Designing a nanobody against a bacterial tetratricopeptide repeat protein

Target, a bacterial tetratricopeptide repeat protein: MTPLDRHQAELLYEGAQALVRGDKERARALLLELVELNENIPEAWLWLSGAVDDPADQRVALENVLALDPDNPYAQEGLAYLDAQRS

Starting nanobody: QVQLQESGGGLVQPGSSLRLSCAASGFEFSYYSMHWVRQAPGKGPEWVSSISLFGRRINYATSVKGRFSISRDNPSKTLYLQMNSLRPEDSAVYYCARSKLKSNGSGLSAIDYRGQGTQVTVSS

The two are predicted to dock like this:
């Protein structure tokens, strides 16, 4: 895993902070910009899964977490939750 | 539901140009990397090109590099492929495809949706 450059680290931090504050639109914009620059950041996809509304988009973000970090417990729990809502 | 509708194919002579379009609906287009994939009769699918969410990362198969240009317009939810200097070996059904994973990988295993395709035939 390549370390984030300063700009990428700032996008991750600010995107996560926006989501914690409930500003989903800002969080989404920052995190989408981040994955545009570097799609290999599991934590970015994890935060993004909390920043999008459609369960289908949430699933894709969580699946990207697992593609990068197969044992991620938060992504596993998130997908299990979404699977339970489908059945 | 995800829908992808390709258009712009046709029968052309070698050396001609064509511009393919793909109209996307049923999902948030700007959240996904997009691809073009083609399949000639009797052959397996071949990845052609990919483009990231906002177009900053673009990749091409070596067979088309320098001749084809991928682009997207997120406001209109449309993906494009400009094909120049067409050759008989470019003849195929061309598919627009959405990626589950990053745009820069070989895209076939990451594709979760594709359209019905548009036929391109290059023949003298």
């Amino acid at each position: 895993m390549t370390p984030l450059d300063r700009h990428q680290a700032e996008l991750l931090y600010e995107g996560a902070q926006a989501l914690v504050r409930g500003d989903k639109e800002r969080a989404r914009a920052l995190l989408l910009e981040l994955v545009e620059l570097n799609e290999n950041i599991p934590e970015a996809w994890l935060w993004l899964s909390g920043a999008v509304d459609d369960p289908a988009d949430q699933r894709v973000a969580l699946e990207n977490v697992l593609a990068l970090d197969p044992d991620n417990p938060y992504a596993q729990e998130g997908l299990a939750y979404l699977d339970a809502q489908r059945s | 539901q995800v829908q992808l509708q390709e258009s712009g194919g046709g029968l052309v002579q070698p050396g001609s140009s064509l511009r393919l379009s793909c109209a996307a609906s049923g999902f948030e287009f700007s959240y996904y990397s997009m691809h073009w994939v083609r399949q000639a009769p009797g052959k397996g699918p071949e990845w052609v090109s990919s483009i990231s969410l906002f177009g900053r990362r673009i990749n091409y198969a070596t067979s088309v590099k320098g001749r084809f240009s991928i682009s997207r317009d997120n406001p209109s939810k449309t993906l494009y492929l400009q094909m120049n200097s067409l050759r008989p070996e470019d003849s195929a059904v061309y598919y627009c495809a959405r990626s589950k994973l990053k745009s820069n990988g070989s895209g076939l295993s990451a594709i979760d949706y594709r359209g019905q395709g548009t036929q391109v035939t290059v023949s003298s």

The target site is mostly helical and strongly acidic, with E33, E36, E39, D57 and E63 set among nonpolar residues such as L32 and V60. All structures and binding changes here are computed predictions, unconfirmed by measurement. Numbering is sequential along each chain, with no antibody scheme. Each round alters the template, meaning the best design so far, and every substitution is in the binder.

Problem 1. F54 in CDR2 rests against target L32 and E36, and its backbone hydrogen-bonds to E36. Does F54A enhance predicted binding?

Solution. No, it sharply reduces predicted binding, so the template stays. The variant has no reliable placement on the target. A methyl group probably cannot cover the surface that the ring does.

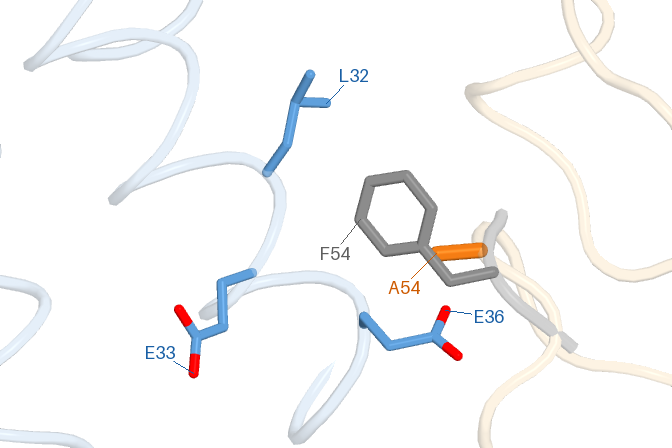
F54A near target L32, E33 and E36, with the old side chain gray, the new one orange and target residues blue. Dashes in these pictures mark polar contacts in a single prediction; some don't hold up in repeat predictions, and the text doesn't count them.

Problem 2. Y32 in CDR1 hydrogen-bonds to target D57 and touches V60, while binder F54 covers target L32 and E36. State whether Y32V with F54R is favourable or unfavourable.

Solution. Strongly unfavourable in the prediction, and the pair is dropped. No convincing complex forms. Losing both aromatic rings plausibly strips away packing, though their effects cannot be separated.

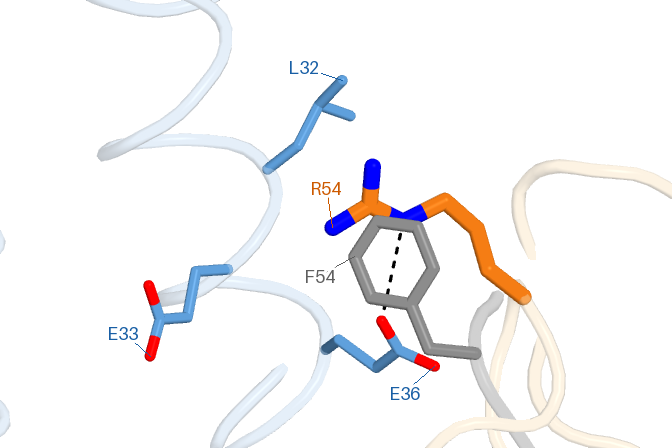
F54R near target L32, E33 and E36.

Problem 3. Y32 meets target D57 and V60, whereas S103 in CDR3 has no lasting contact. Determine whether Y32V with S103R retains, exceeds or falls short of the template's predicted binding.

Solution. It falls far short, with no dependable bound model. Valine cannot supply tyrosine's hydrogen bond, which may hurt both Y32V variants, but the arginine could also contribute.

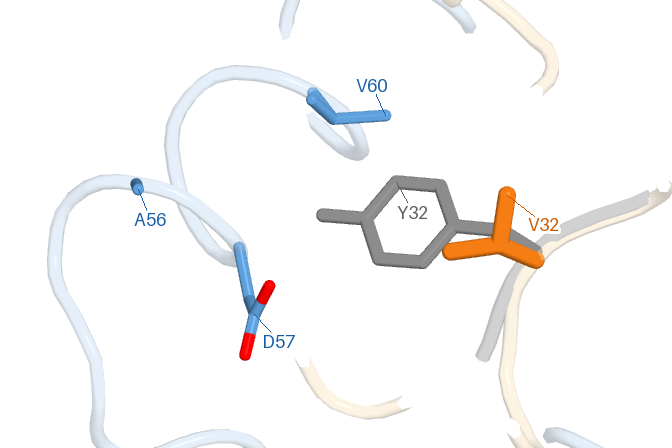
Y32V overlaid on the template's pose, with target A56, D57 and V60.

Problem 4. The backbone of G55 in CDR2 hydrogen-bonds to target E36, and R98 in CDR3 grazes target V60. Does G55F with R98S give the target a stronger partner?

Solution. No, a much weaker one is predicted, and its position is unresolved. Glycine may permit a turn around E36 that phenylalanine resists, although R98S is not ruled out as a cause.

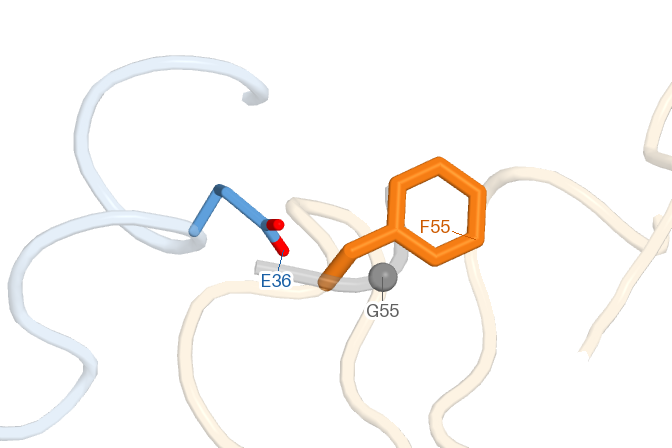
G55F overlaid on the template's pose, with target E36.

Problem 5. Y32R alone replaces the tyrosine that contacts target D57 and V60. Should it go forward in affinity maturation?

Solution. No; it seems to undermine modelled binding severely, leaving no trustworthy complex. Arginine could in principle pair with aspartate, so the result suggests that tyrosine's shape matters more here than opposite charge.

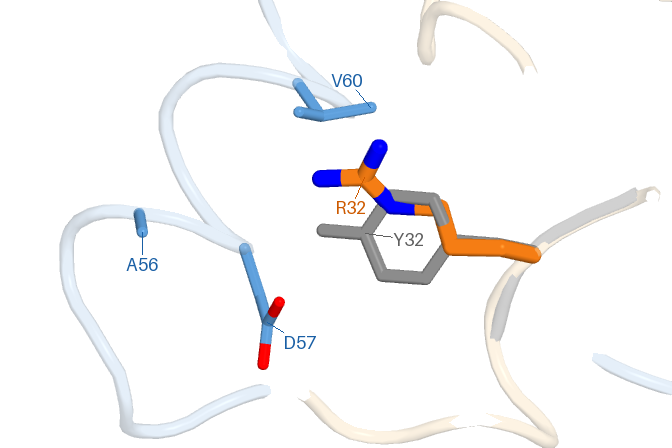
Y32R overlaid on the template's pose, with target A56, D57 and V60.

Problem 6. K100 in CDR3 forms a salt bridge with target E63 and a backbone hydrogen bond with N64. Does K100W reduce the binder's hold?

Solution. Yes, the predicted hold is greatly reduced, and no clear binding mode emerges. Tryptophan gives up the charge and may be too bulky for this polar spot.

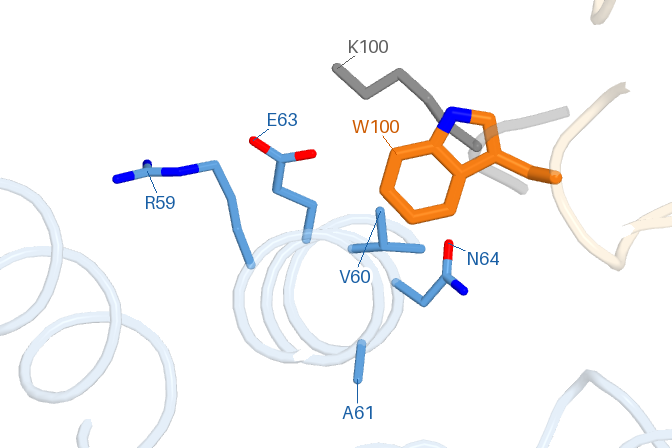
K100W near target V60, E63 and N64.

Problem 7. In CDR2, S52 and the backbone of L53 hydrogen-bond to target E36. Does S52R with L53N enhance binding?

Solution. No, predicted binding drops steeply. R52 lies against target E36 and pairs with E39, and N53 keeps the backbone bond. However, the binder shifts: F54 gains contact with target E33, but Y31 loses its hydrogen bond to target R28, Y32 leaves target V60, and K100 loses its bridge to target E63. The new salt bridge apparently cannot repay losses across the interface.

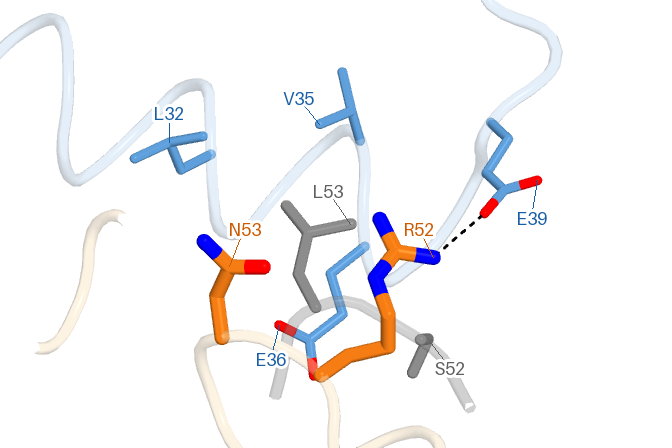
S52R and L53N near target L32, V35, E36 and E39.

Problem 8. L53 engages target E36 through its backbone. State whether L53P is favourable or unfavourable.

Solution. Highly unfavourable by computation, with no settled complex. Proline lacks an amide hydrogen and constrains the backbone, so it probably disrupts the loop's grip on E36.

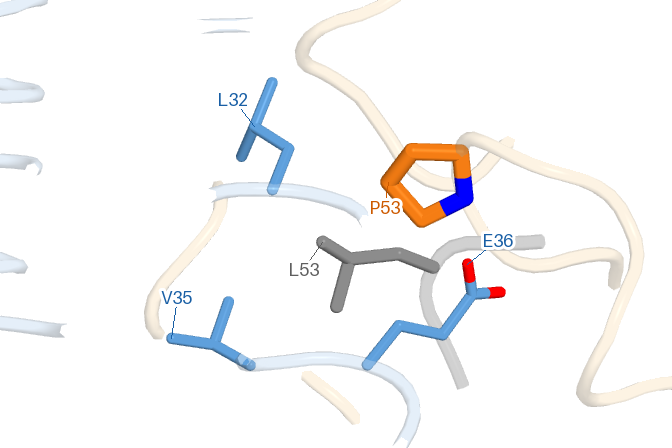
L53P near target L32, V35 and E36.

Problem 9. D112 in CDR3 makes no persistent contact with the target. Determine whether D112E retains, exceeds or falls short of the template's predicted binding.

Solution. It exceeds it, and the variant becomes the template. The longer E112 sits near target E63, a like charge. Binder K100 loses its backbone bond to target N64, and binder L101 loses its packing there. These contacts do not explain the gain.

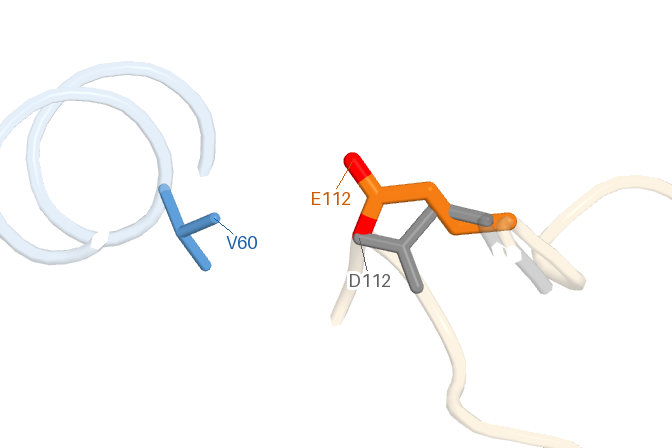
D112E near target V60.

Problem 10. R56 in CDR2 forms a salt bridge with target E33, leans on E36 and bonds to it through the backbone. Does R56P give the target a stronger partner?

Solution. No, a far weaker one is expected, with no credible docking. Proline removes both the positive charge and the backbone donor, and either loss could matter.

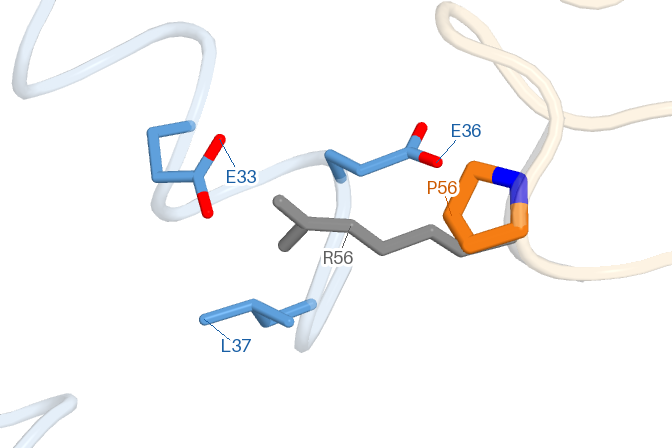
R56P overlaid on the template's pose, with target E33, E36 and L37.

Problem 11. Y31 in CDR1 nestles among target R28, L32, V52 and D57 and hydrogen-bonds to R28. Should Y31F go forward?

Solution. No; it seems to damage predicted binding badly, and the binder cannot be placed reliably. Only the hydroxyl is removed, suggesting that this partly charged patch prefers a ring with a polar tip.

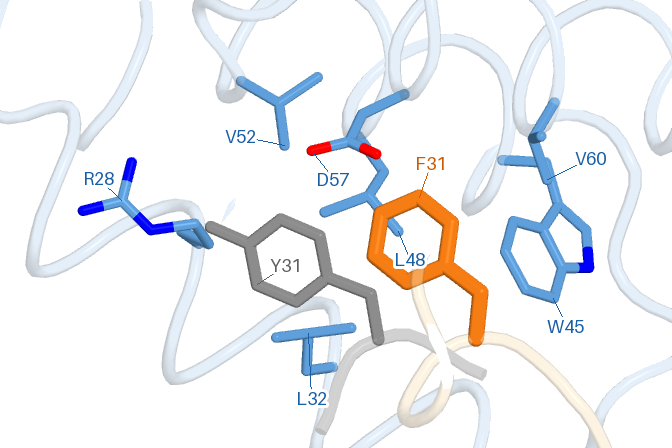
Y31F among target residues including R28, L32, V52 and D57.

Problem 12. Y31E puts an acid in place of the same tyrosine, which bonds to target R28. Does it reduce the binder's hold?

Solution. Yes, the computed hold is much reduced, with no well-defined complex. Glutamate might pair with R28, but it lacks the ring and may be repelled by target D57.

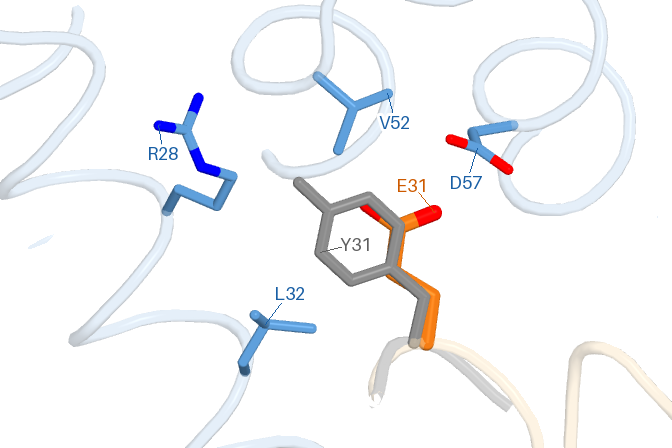
Y31E overlaid on the template's pose, with target R28, L32, V52 and D57.

Problem 13. R56 contacts target E33 and E36. Does the shorter, neutral side chain of R56N enhance binding?

Solution. No, it greatly reduces predicted binding, and the bound arrangement is uncertain. Unlike proline, asparagine keeps the backbone donor, so arginine's charge and reach appear important in themselves.

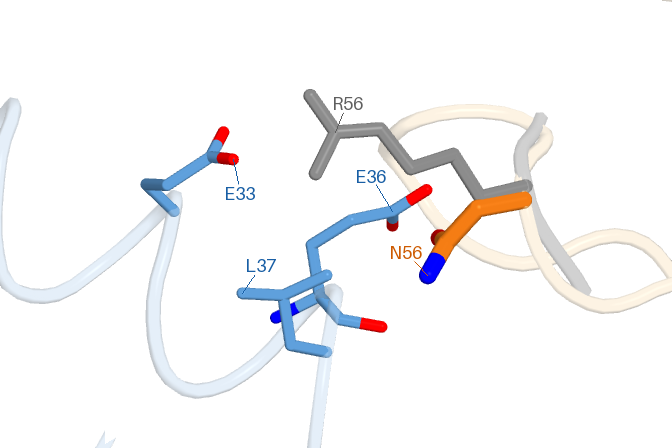
R56N overlaid on the template's pose, with target E33, E36 and L37.

Problem 14. F54 still lies against target L32 and E36 in the template carrying E112. State whether F54A is favourable or unfavourable in this background.

Solution. Again strongly unfavourable in the prediction, with no reliable placement. The CDR3 substitution apparently does not relieve the need for this ring.

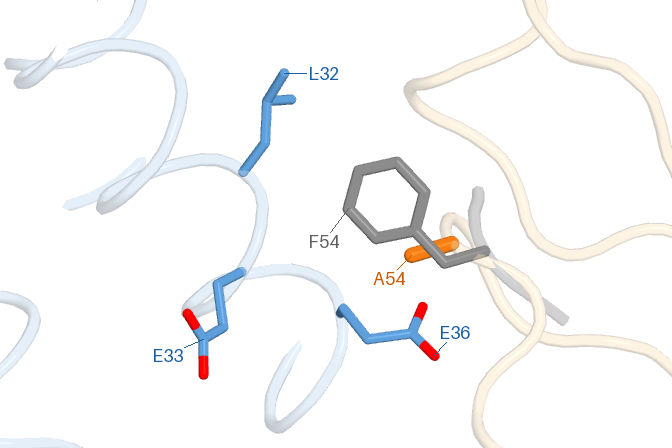
F54A beside target L32, E33 and E36.

Problem 15. Y31 touches nonpolar L32 and V52 and charged R28 and D57 on the target. Determine whether Y31L retains, exceeds or falls short of the template's predicted binding.

Solution. It falls far short and yields no convincing complex. Taken with phenylalanine and glutamate, leucine suggests that neither hydrophobicity nor polarity alone replaces tyrosine.

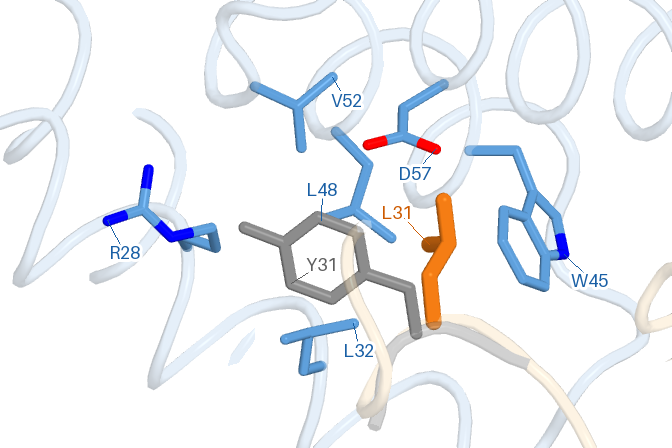
Y31L among target residues including R28, L32, V52 and D57.

Problem 16. In the template's CDR3, K100 now only brushes target V60, E63 and N64, and G107 has no stable contact. Does K100N with G107D give the target a stronger partner?

Solution. Yes, a stronger one is predicted, and both substitutions join the template. N100 hydrogen-bonds to target E63, while D107 finds no regular partner. Binder L101 gains contact with target E39 and recovers its packing and backbone bond with N64. The compact asparagine may let the loop settle closer, but D107 could act indirectly, so the credit belongs to the pair.

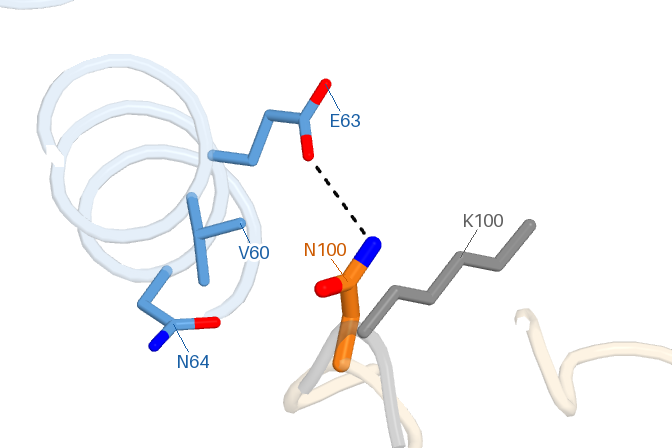
K100N near target V60, E63 and N64.

The best design carries K100N, G107D and D112E. It is predicted to bind far better than the starting nanobody, and its interface is modelled with confidence.

Final sequence: QVQLQESGGGLVQPGSSLRLSCAASGFEFSYYSMHWVRQAPGKGPEWVSSISLFGRRINYATSVKGRFSISRDNPSKTLYLQMNSLRPEDSAVYYCARSNLKSNGSDLSAIEYRGQGTQVTVSS

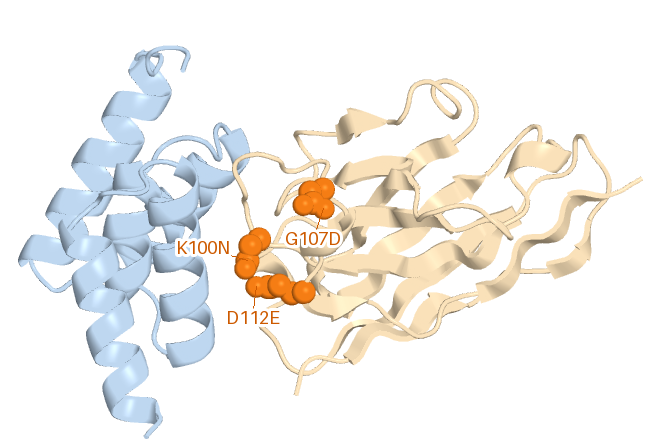
The final complex, with the target pale blue, the binder pale orange and side chains that differ from the start as orange spheres.

The predictions favour a binder whose CDR2 cradles target E36 with hydrogen bonds from S52 and the backbone of residues 53 to 56. Around that core, F54 lays a ring against target L32, R56 pairs with target E33 and E36, and R57 pairs with target E39. In CDR1 they favour tyrosines: Y32 against target D57 and V60, and Y31 among target R28, L32, V52 and D57. The final model lacks the hydrogen bond from Y31 to R28, so that bond alone may not explain the preference.

CDR3 is where the predicted gains arise. The favoured combination has a small polar residue at 100 bonding to target E63, L101 against target E39, W45 and N64, and acids at 107 and 112 whose roles remain unexplained. The predictions argue against proline in the CDR2 cradle, tryptophan at 100, and replacing the interface aromatics or R56. They also give no support to adding arginine merely because the target is acidic, since every variant that does so fares far worse.